# Shaping a nanobody against a cyanobacterial ComFB protein

The starting design was a nanobody set against the helices and N-terminal loop of a late competence development ComFB family protein from Cyanobacteriota. All structures and binding effects described here were computed, and none was measured.

Target sequence: MSFINKPVPHYLNAMEQLAIEEIEQQLEKLPKNIAQSINKHEAIAYTLNRLPPLYATTLEGYSWQQQRARETLKDLISKAASWGIKAAQRKRKACSYGSATTF

Starting nanobody, numbered sequentially along its chain: QVQLQESGGGLVQAGGSLRLSCAASGSVTNVLFNGWYRQAPGKQRELVAAISSGGGTKYANSVKGRFTISRDNAANTVYLQMNSLKPEDTAVYYCNVLLRNELGLTVLYWGQGTQVTVSS

The binder's CDR3, from Leu103 to Leu108, lay across the target's helices, making backbone hydrogen bonds to Glu16, Gln17 and Tyr62. In CDR1, Leu32 and Phe33 met the target loop around Val8. Binder Tyr37, Leu47 and Leu98 gathered around target residues Leu59 to Ser63, where binder Lys58 formed a salt bridge with Glu60.

## Round 1: L32N + G54D

Binder Leu32 rested on target Val8, Pro9 and Leu12, while Gly54 in CDR2 only grazed target Asn5. With L32N + G54D, the binder was expected to bind less tightly. The variant could not be placed reliably. A polar amide probably suited the nonpolar loop patch poorly, though the added aspartate may also have mattered.

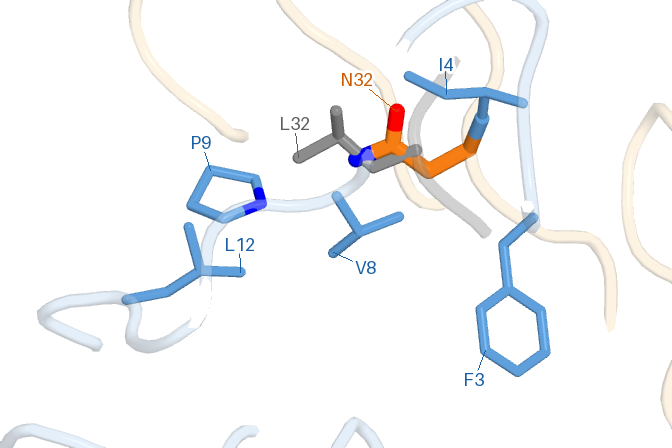
L32N near target Val8, Pro9 and Leu12, with the old side chain gray, the new one orange and target residues blue. Throughout, dashed lines are the polar contacts of just the one model drawn; the text counts only contacts that most of the models share.

## Round 2: T106D + V107S

Binder Thr106 made backbone hydrogen bonds to target Glu16 and Tyr62, and Val107 leaned on target Gln17. Grafting T106D + V107S onto the working design loosened its predicted grip. No dependable pose emerged. Aspartate may have been repelled by Glu16, and serine offered less packing surface than valine.

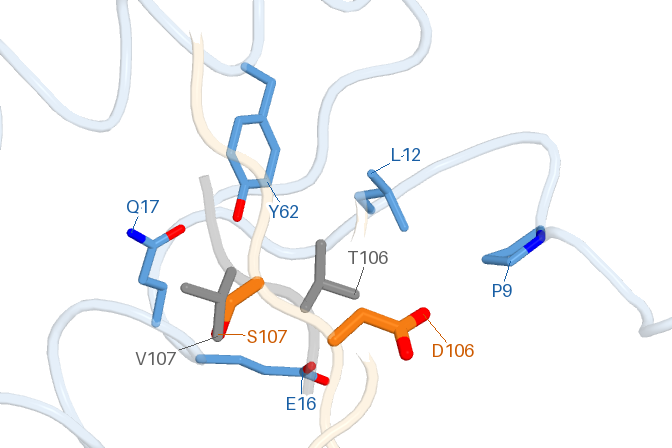
T106D + V107S beside target Glu16, Gln17 and Tyr62.

## Round 3: L32F + G35E

Binder Leu32 sat against the target loop, and Gly35 lightly touched target Leu59. Engineering in L32F + G35E made the nanobody a looser partner in the prediction. Its position was uncertain, but both swaps added bulk, and glutamate may have brought an unwelcome charge close to Leu59.

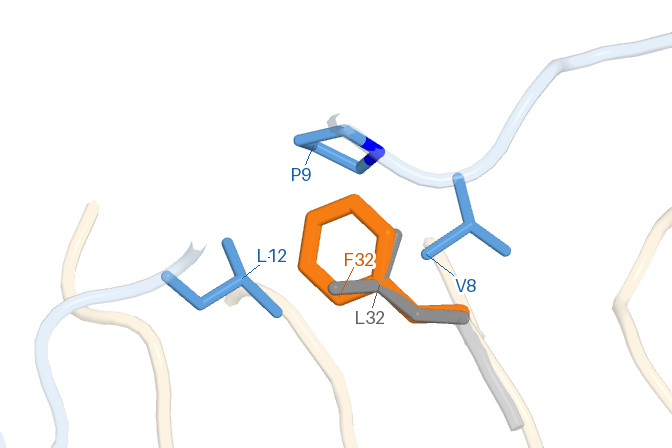
L32F laid onto the earlier design's pose, with target Val8, Pro9 and Leu12.

## Round 4: L98N + L108F

Binder Leu98 packed against target Leu59 and Tyr62, and Leu108 against target Tyr62 and Ser63. In a word, the forecast for L98N + L108F was worse. No trustworthy contacts could be read. Making one leucine polar and the other bulkier plausibly disturbed their shared fit around Tyr62.

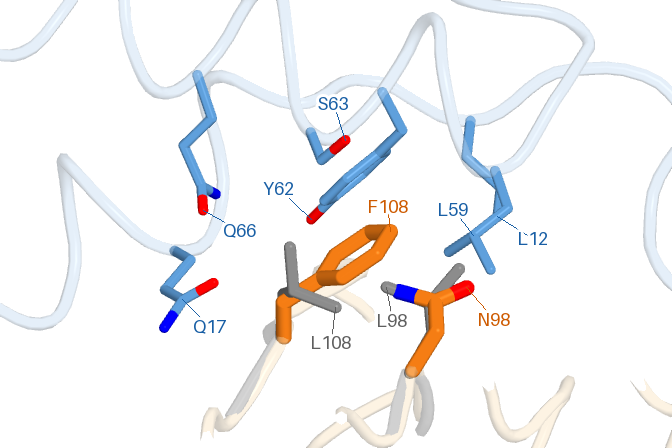
L98N + L108F laid onto the earlier design's pose, near target Leu59, Tyr62 and Ser63.

## Round 5: R100W + L103V

Binder Arg100 skimmed target Pro9, Leu12 and Glu16, whereas Leu103 lay on target Ile20, Lys40 and His41. The R100W + L103V variant was predicted to bind about as well as the working design and was not kept.

Trp100 settled on target Ile4 and Pro9, and binder Val28 and Thr29 engaged the target's first two residues. However, Val103 only brushed His41, and binder Leu32 lost target Leu12. The gains and losses may have cancelled.

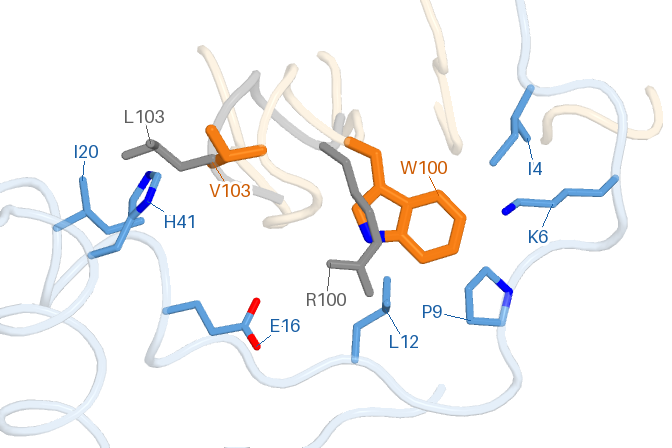
R100W + L103V among target Ile4, Pro9, Ile20 and His41.

## Round 6: L103I + L108F

Binder Leu103 met the target around Ile20 and His41, and Leu108 met it around Tyr62. The L103I + L108F mutant was classed as lowering predicted affinity, and its pose remained unresolved. Both swaps preserved hydrophobicity, which suggested that shape mattered at one or both sites.

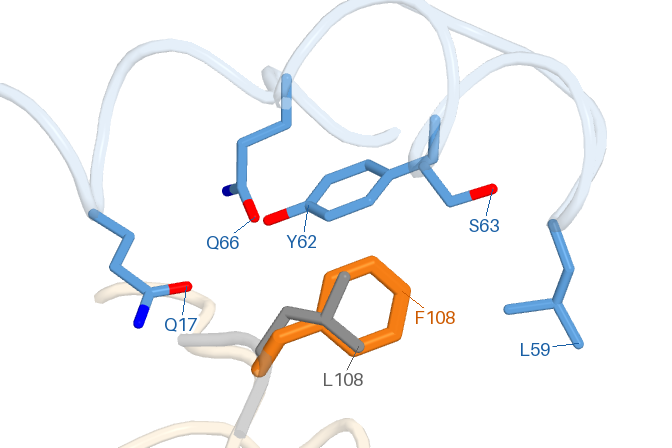
L108F beside target Gln17, Tyr62 and Ser63.

## Round 7: T106I + L108I

Binder Thr106 and Leu108 both touched target Tyr62 and supplied the backbone hydrogen bonds of CDR3. With T106I + L108I, weaker binding was expected. No clear arrangement was found. Loss of the hydroxyl at 106, or branching next to the backbone at 108, could have unsettled this stretch.

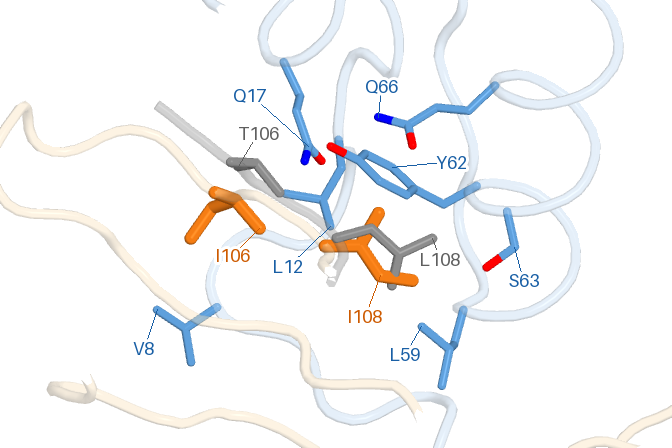
T106I + L108I near target Leu12, Gln17 and Tyr62.

## Round 8: F33V + N101M

Binder Phe33 spanned target Val8 and Leu59, while Asn101 scarcely reached target Ile20. Introducing F33V + N101M weakened the modelled grip and left the pose in doubt. Valine may have been too short to cover Leu59, although its effect could not be separated from that of methionine.

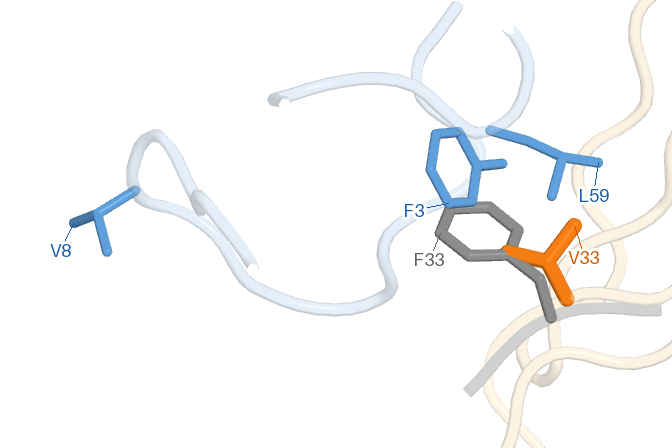
F33V with target Phe3, Val8 and Leu59.

## Round 9: N30E + R100W

Binder Asn30 had no lasting target contact, and Arg100 had only glancing ones. Carrying N30E + R100W, the nanobody was predicted to be a looser partner. There was no reliable pose to explain why. Tryptophan had appeared in a neutral pair in round 5, which cast suspicion on Glu30 without isolating it. The starting sequence remained the working design.

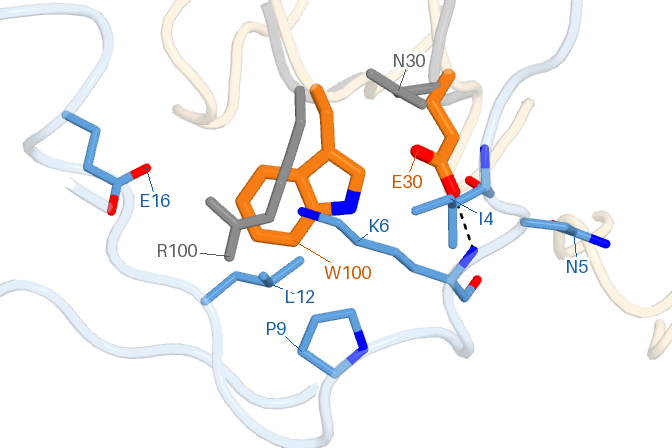
N30E + R100W near target Ile4, Asn5, Lys6 and Pro9.

## Round 10: R100Y + L105H

Binder Arg100 lay at the edge of the target loop, and Leu105 nestled among target Glu16, Ile20 and Ile44. The computed verdict on R100Y + L105H was far better, and this variant became the working design.

Tyr100 packed against target Ile4 and Pro9. Binder Val28 met target Met1, and both Val28 and Asn30 formed backbone hydrogen bonds with target Ser2. His105 kept only Ile20, while binder Leu32 and Leu103 lost target Leu12 and Ile20, respectively. As in round 5, an aromatic ring at 100 accompanied capture of the target's N-terminus. The ring may have offered that segment a flat nonpolar support, though neither swap was tested alone.

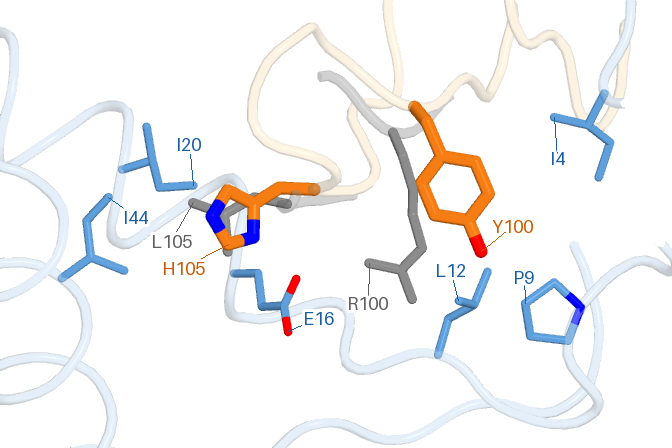
R100Y + L105H with target Ile4, Pro9, Glu16, Ile20 and Ile44.

## Round 11: L32N + L108S

Binder Leu32 now touched target Ile4 and Val8, and Leu108 still covered target Tyr62 and Ser63. The L32N + L108S variant was predicted to bind far worse. It had no well-defined pose. Two smaller polar residues probably stripped hydrophobic packing from separate parts of the interface at once.

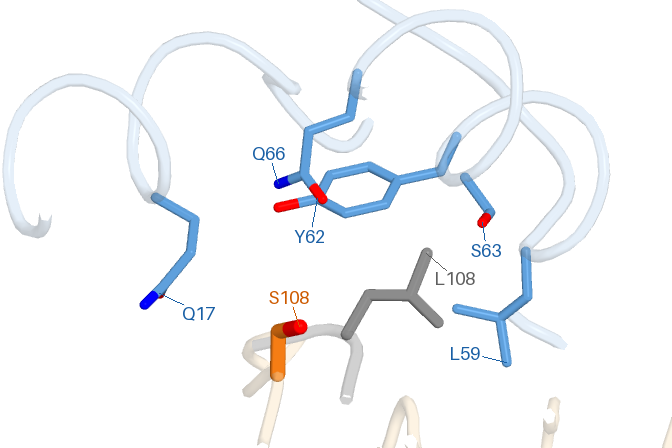
L108S beside target Gln17, Tyr62 and Ser63.

## Round 12: V28I + T106P

Binder Val28 held target Met1 and Ser2. Thr106 lay against target Leu12 and Tyr62, bonding to the latter through both backbone and side chain. V28I + T106P fell into the affinity-reducing class by prediction.

Ile28 preserved the contacts of valine, and binder Tyr100 gained Leu12. Pro106 kept the packing but lost both hydrogen bonds. Proline has neither a backbone NH nor a hydroxyl, making it the likelier cause.

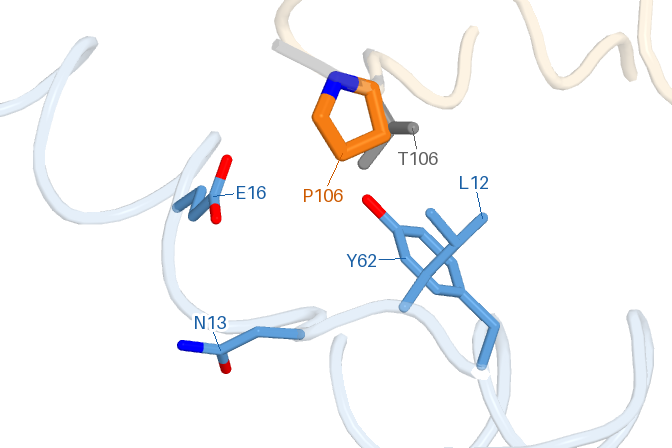
T106P near target Leu12, Glu16 and Tyr62.

## Round 13: L32I + T106S

Binder Leu32 contacted target Ile4 and Val8, and Thr106 was hydrogen-bonded to target Tyr62. With L32I + T106S, the binder was expected to bind more tightly, and both swaps were carried forward.

Ile32 added target Pro9, while Ser106 retained the packing and hydrogen bonds of threonine. Binder Ser53 also reached target Ile4, and Tyr100 reached target Leu12. These conservative changes apparently let the target loop fit more closely without sacrificing polar contacts.

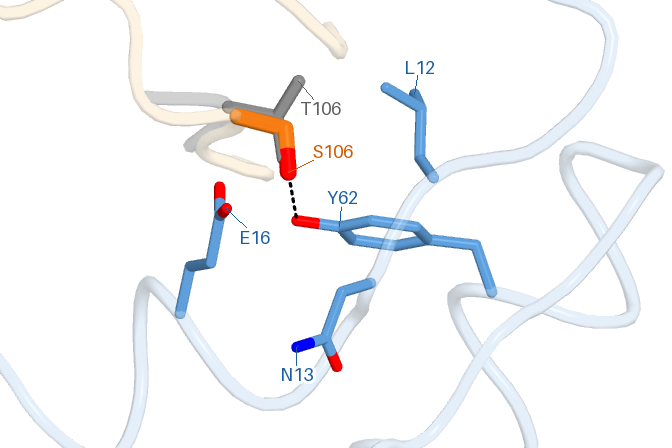
T106S near target Leu12, Glu16 and Tyr62.

## Round 14: F33D + N34I

Binder Phe33 bridged target Val8 and Leu59, and Asn34 just brushed target Met1 and Phe3. Grafting F33D + N34I onto the working design greatly loosened its predicted grip.

Ile34 packed against Met1 and Phe3, but Asp33 kept only Leu59. Binder Val31 lost Met1, and Ile32 lost target Ile4 and Pro9. A carboxylate against a hydrophobic surface was probably costly, and either swap could have shifted CDR1.

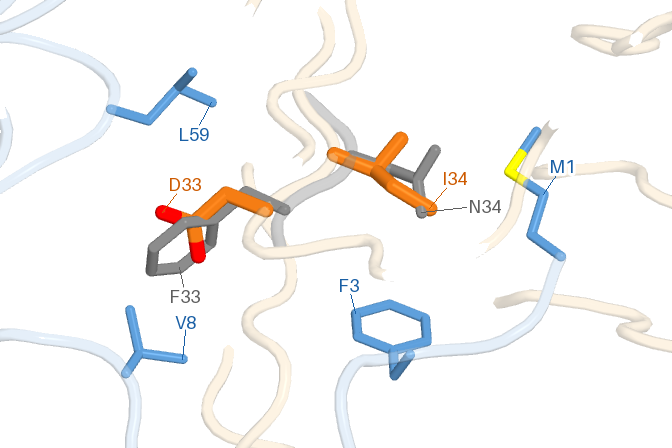
F33D + N34I among target Met1, Phe3, Val8 and Leu59.

## Round 15: F33I + H105L

Binder Phe33 lay on target Val8 and Leu59, while His105 packed only against target Ile20. Engineering in F33I + H105L gave a tighter predicted partner, which became the working design.

The restored Leu105 regained target Glu16 and Ile44. Ile33 kept Leu59, though neither it nor binder Ile32 still packed against Val8. Binder Tyr37 traded its hydrogen bond to target Ser63 for packing on Leu59, and framework Asn73 and Val78 met target Met1. Leucine seemed to fill its site better, hinting that the gain in round 10 had owed more to tyrosine than to histidine.

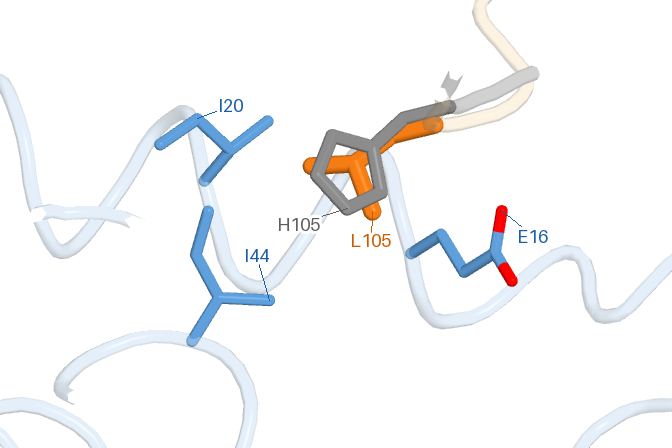
H105L with target Glu16, Ile20 and Ile44.

## Round 16: V31S + S106R

Binder Val31 packed along target Met1 to Phe3 and paired its backbone with Ser2 and Ile4. Ser106 was hydrogen-bonded to target Glu16 and Tyr62. In brief, the prediction for V31S + S106R was far worse. The complex could not be modelled with confidence. Arginine was probably too large for the site despite the nearby glutamate, and serine at 31 would have offered less nonpolar surface.

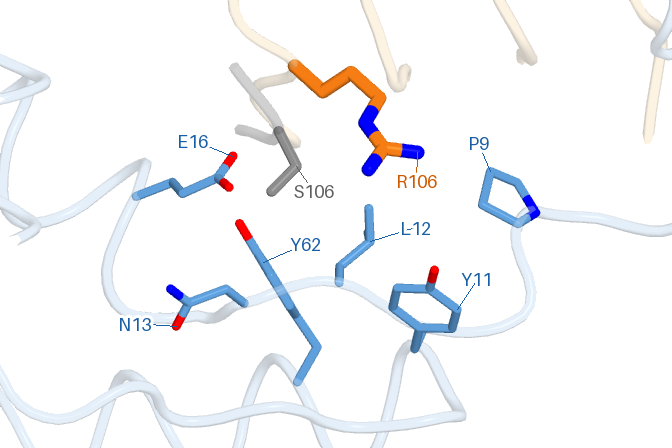
S106R beside target Leu12, Asn13, Glu16 and Tyr62.

## Round 17: L98W + L108T

Binder Leu98 and Leu108 both pressed on target Leu59 and Tyr62. The L98W + L108T variant was predicted to bind much more weakly and was set aside. With its placement uncertain, the cause could only be inferred: tryptophan may have crowded the shared patch while threonine left part of it uncovered.

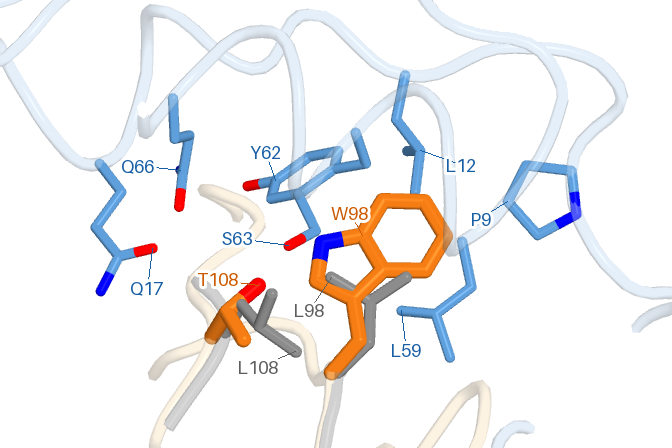
L98W + L108T laid onto the earlier design's pose, near target Leu12, Leu59, Tyr62 and Ser63.

## The resulting design

The best design was that of round 15. It differed from the start by L32I + F33I + R100Y + T106S and was predicted to bind far better, with a confidently modelled interface.

Final sequence: QVQLQESGGGLVQAGGSLRLSCAASGSVTNVIINGWYRQAPGKQRELVAAISSGGGTKYANSVKGRFTISRDNAANTVYLQMNSLKPEDTAVYYCNVLLYNELGLSVLYWGQGTQVTVSS

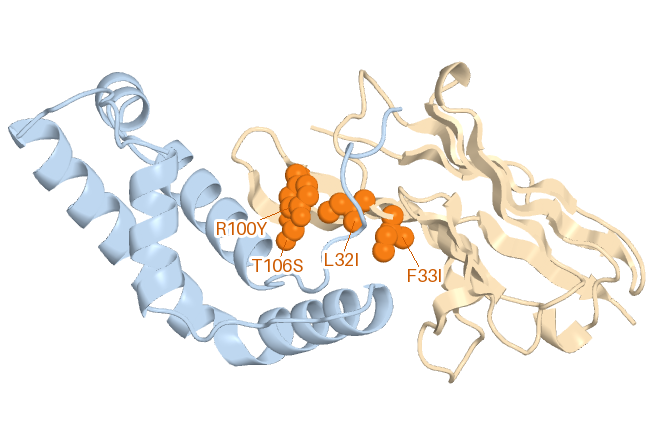
The whole final complex, with the target pale blue, the binder pale orange and the side chains that differ from the start as orange spheres.

## What this target wanted

On the target's helices, the predictions favored leucines at binder positions 98, 103, 105 and 108, covering the patches around target Ile20, Leu59 and Tyr62. Every variant that replaced Leu98 or Leu108 fared worse, although each carried a second swap. Binder position 106 suited a small hydroxyl residue able to bond to target Glu16 and Tyr62. The salt bridge from binder Lys58 to target Glu60 persisted but was never probed.

At the target's N-terminal loop, the predictions favored designs with tyrosine at binder position 100 and isoleucine at 32, both against target Ile4. Binder Val28, Asn30 and Val31 secured this segment through backbone hydrogen bonds, while Ile33 supplied a sizeable hydrophobic contact with target Leu59.

The changes to avoid, all inferred from paired swaps, were polar or charged residues at binder positions 31 to 33, departures from leucine at 98 and 108, and charge, bulk or proline at 106.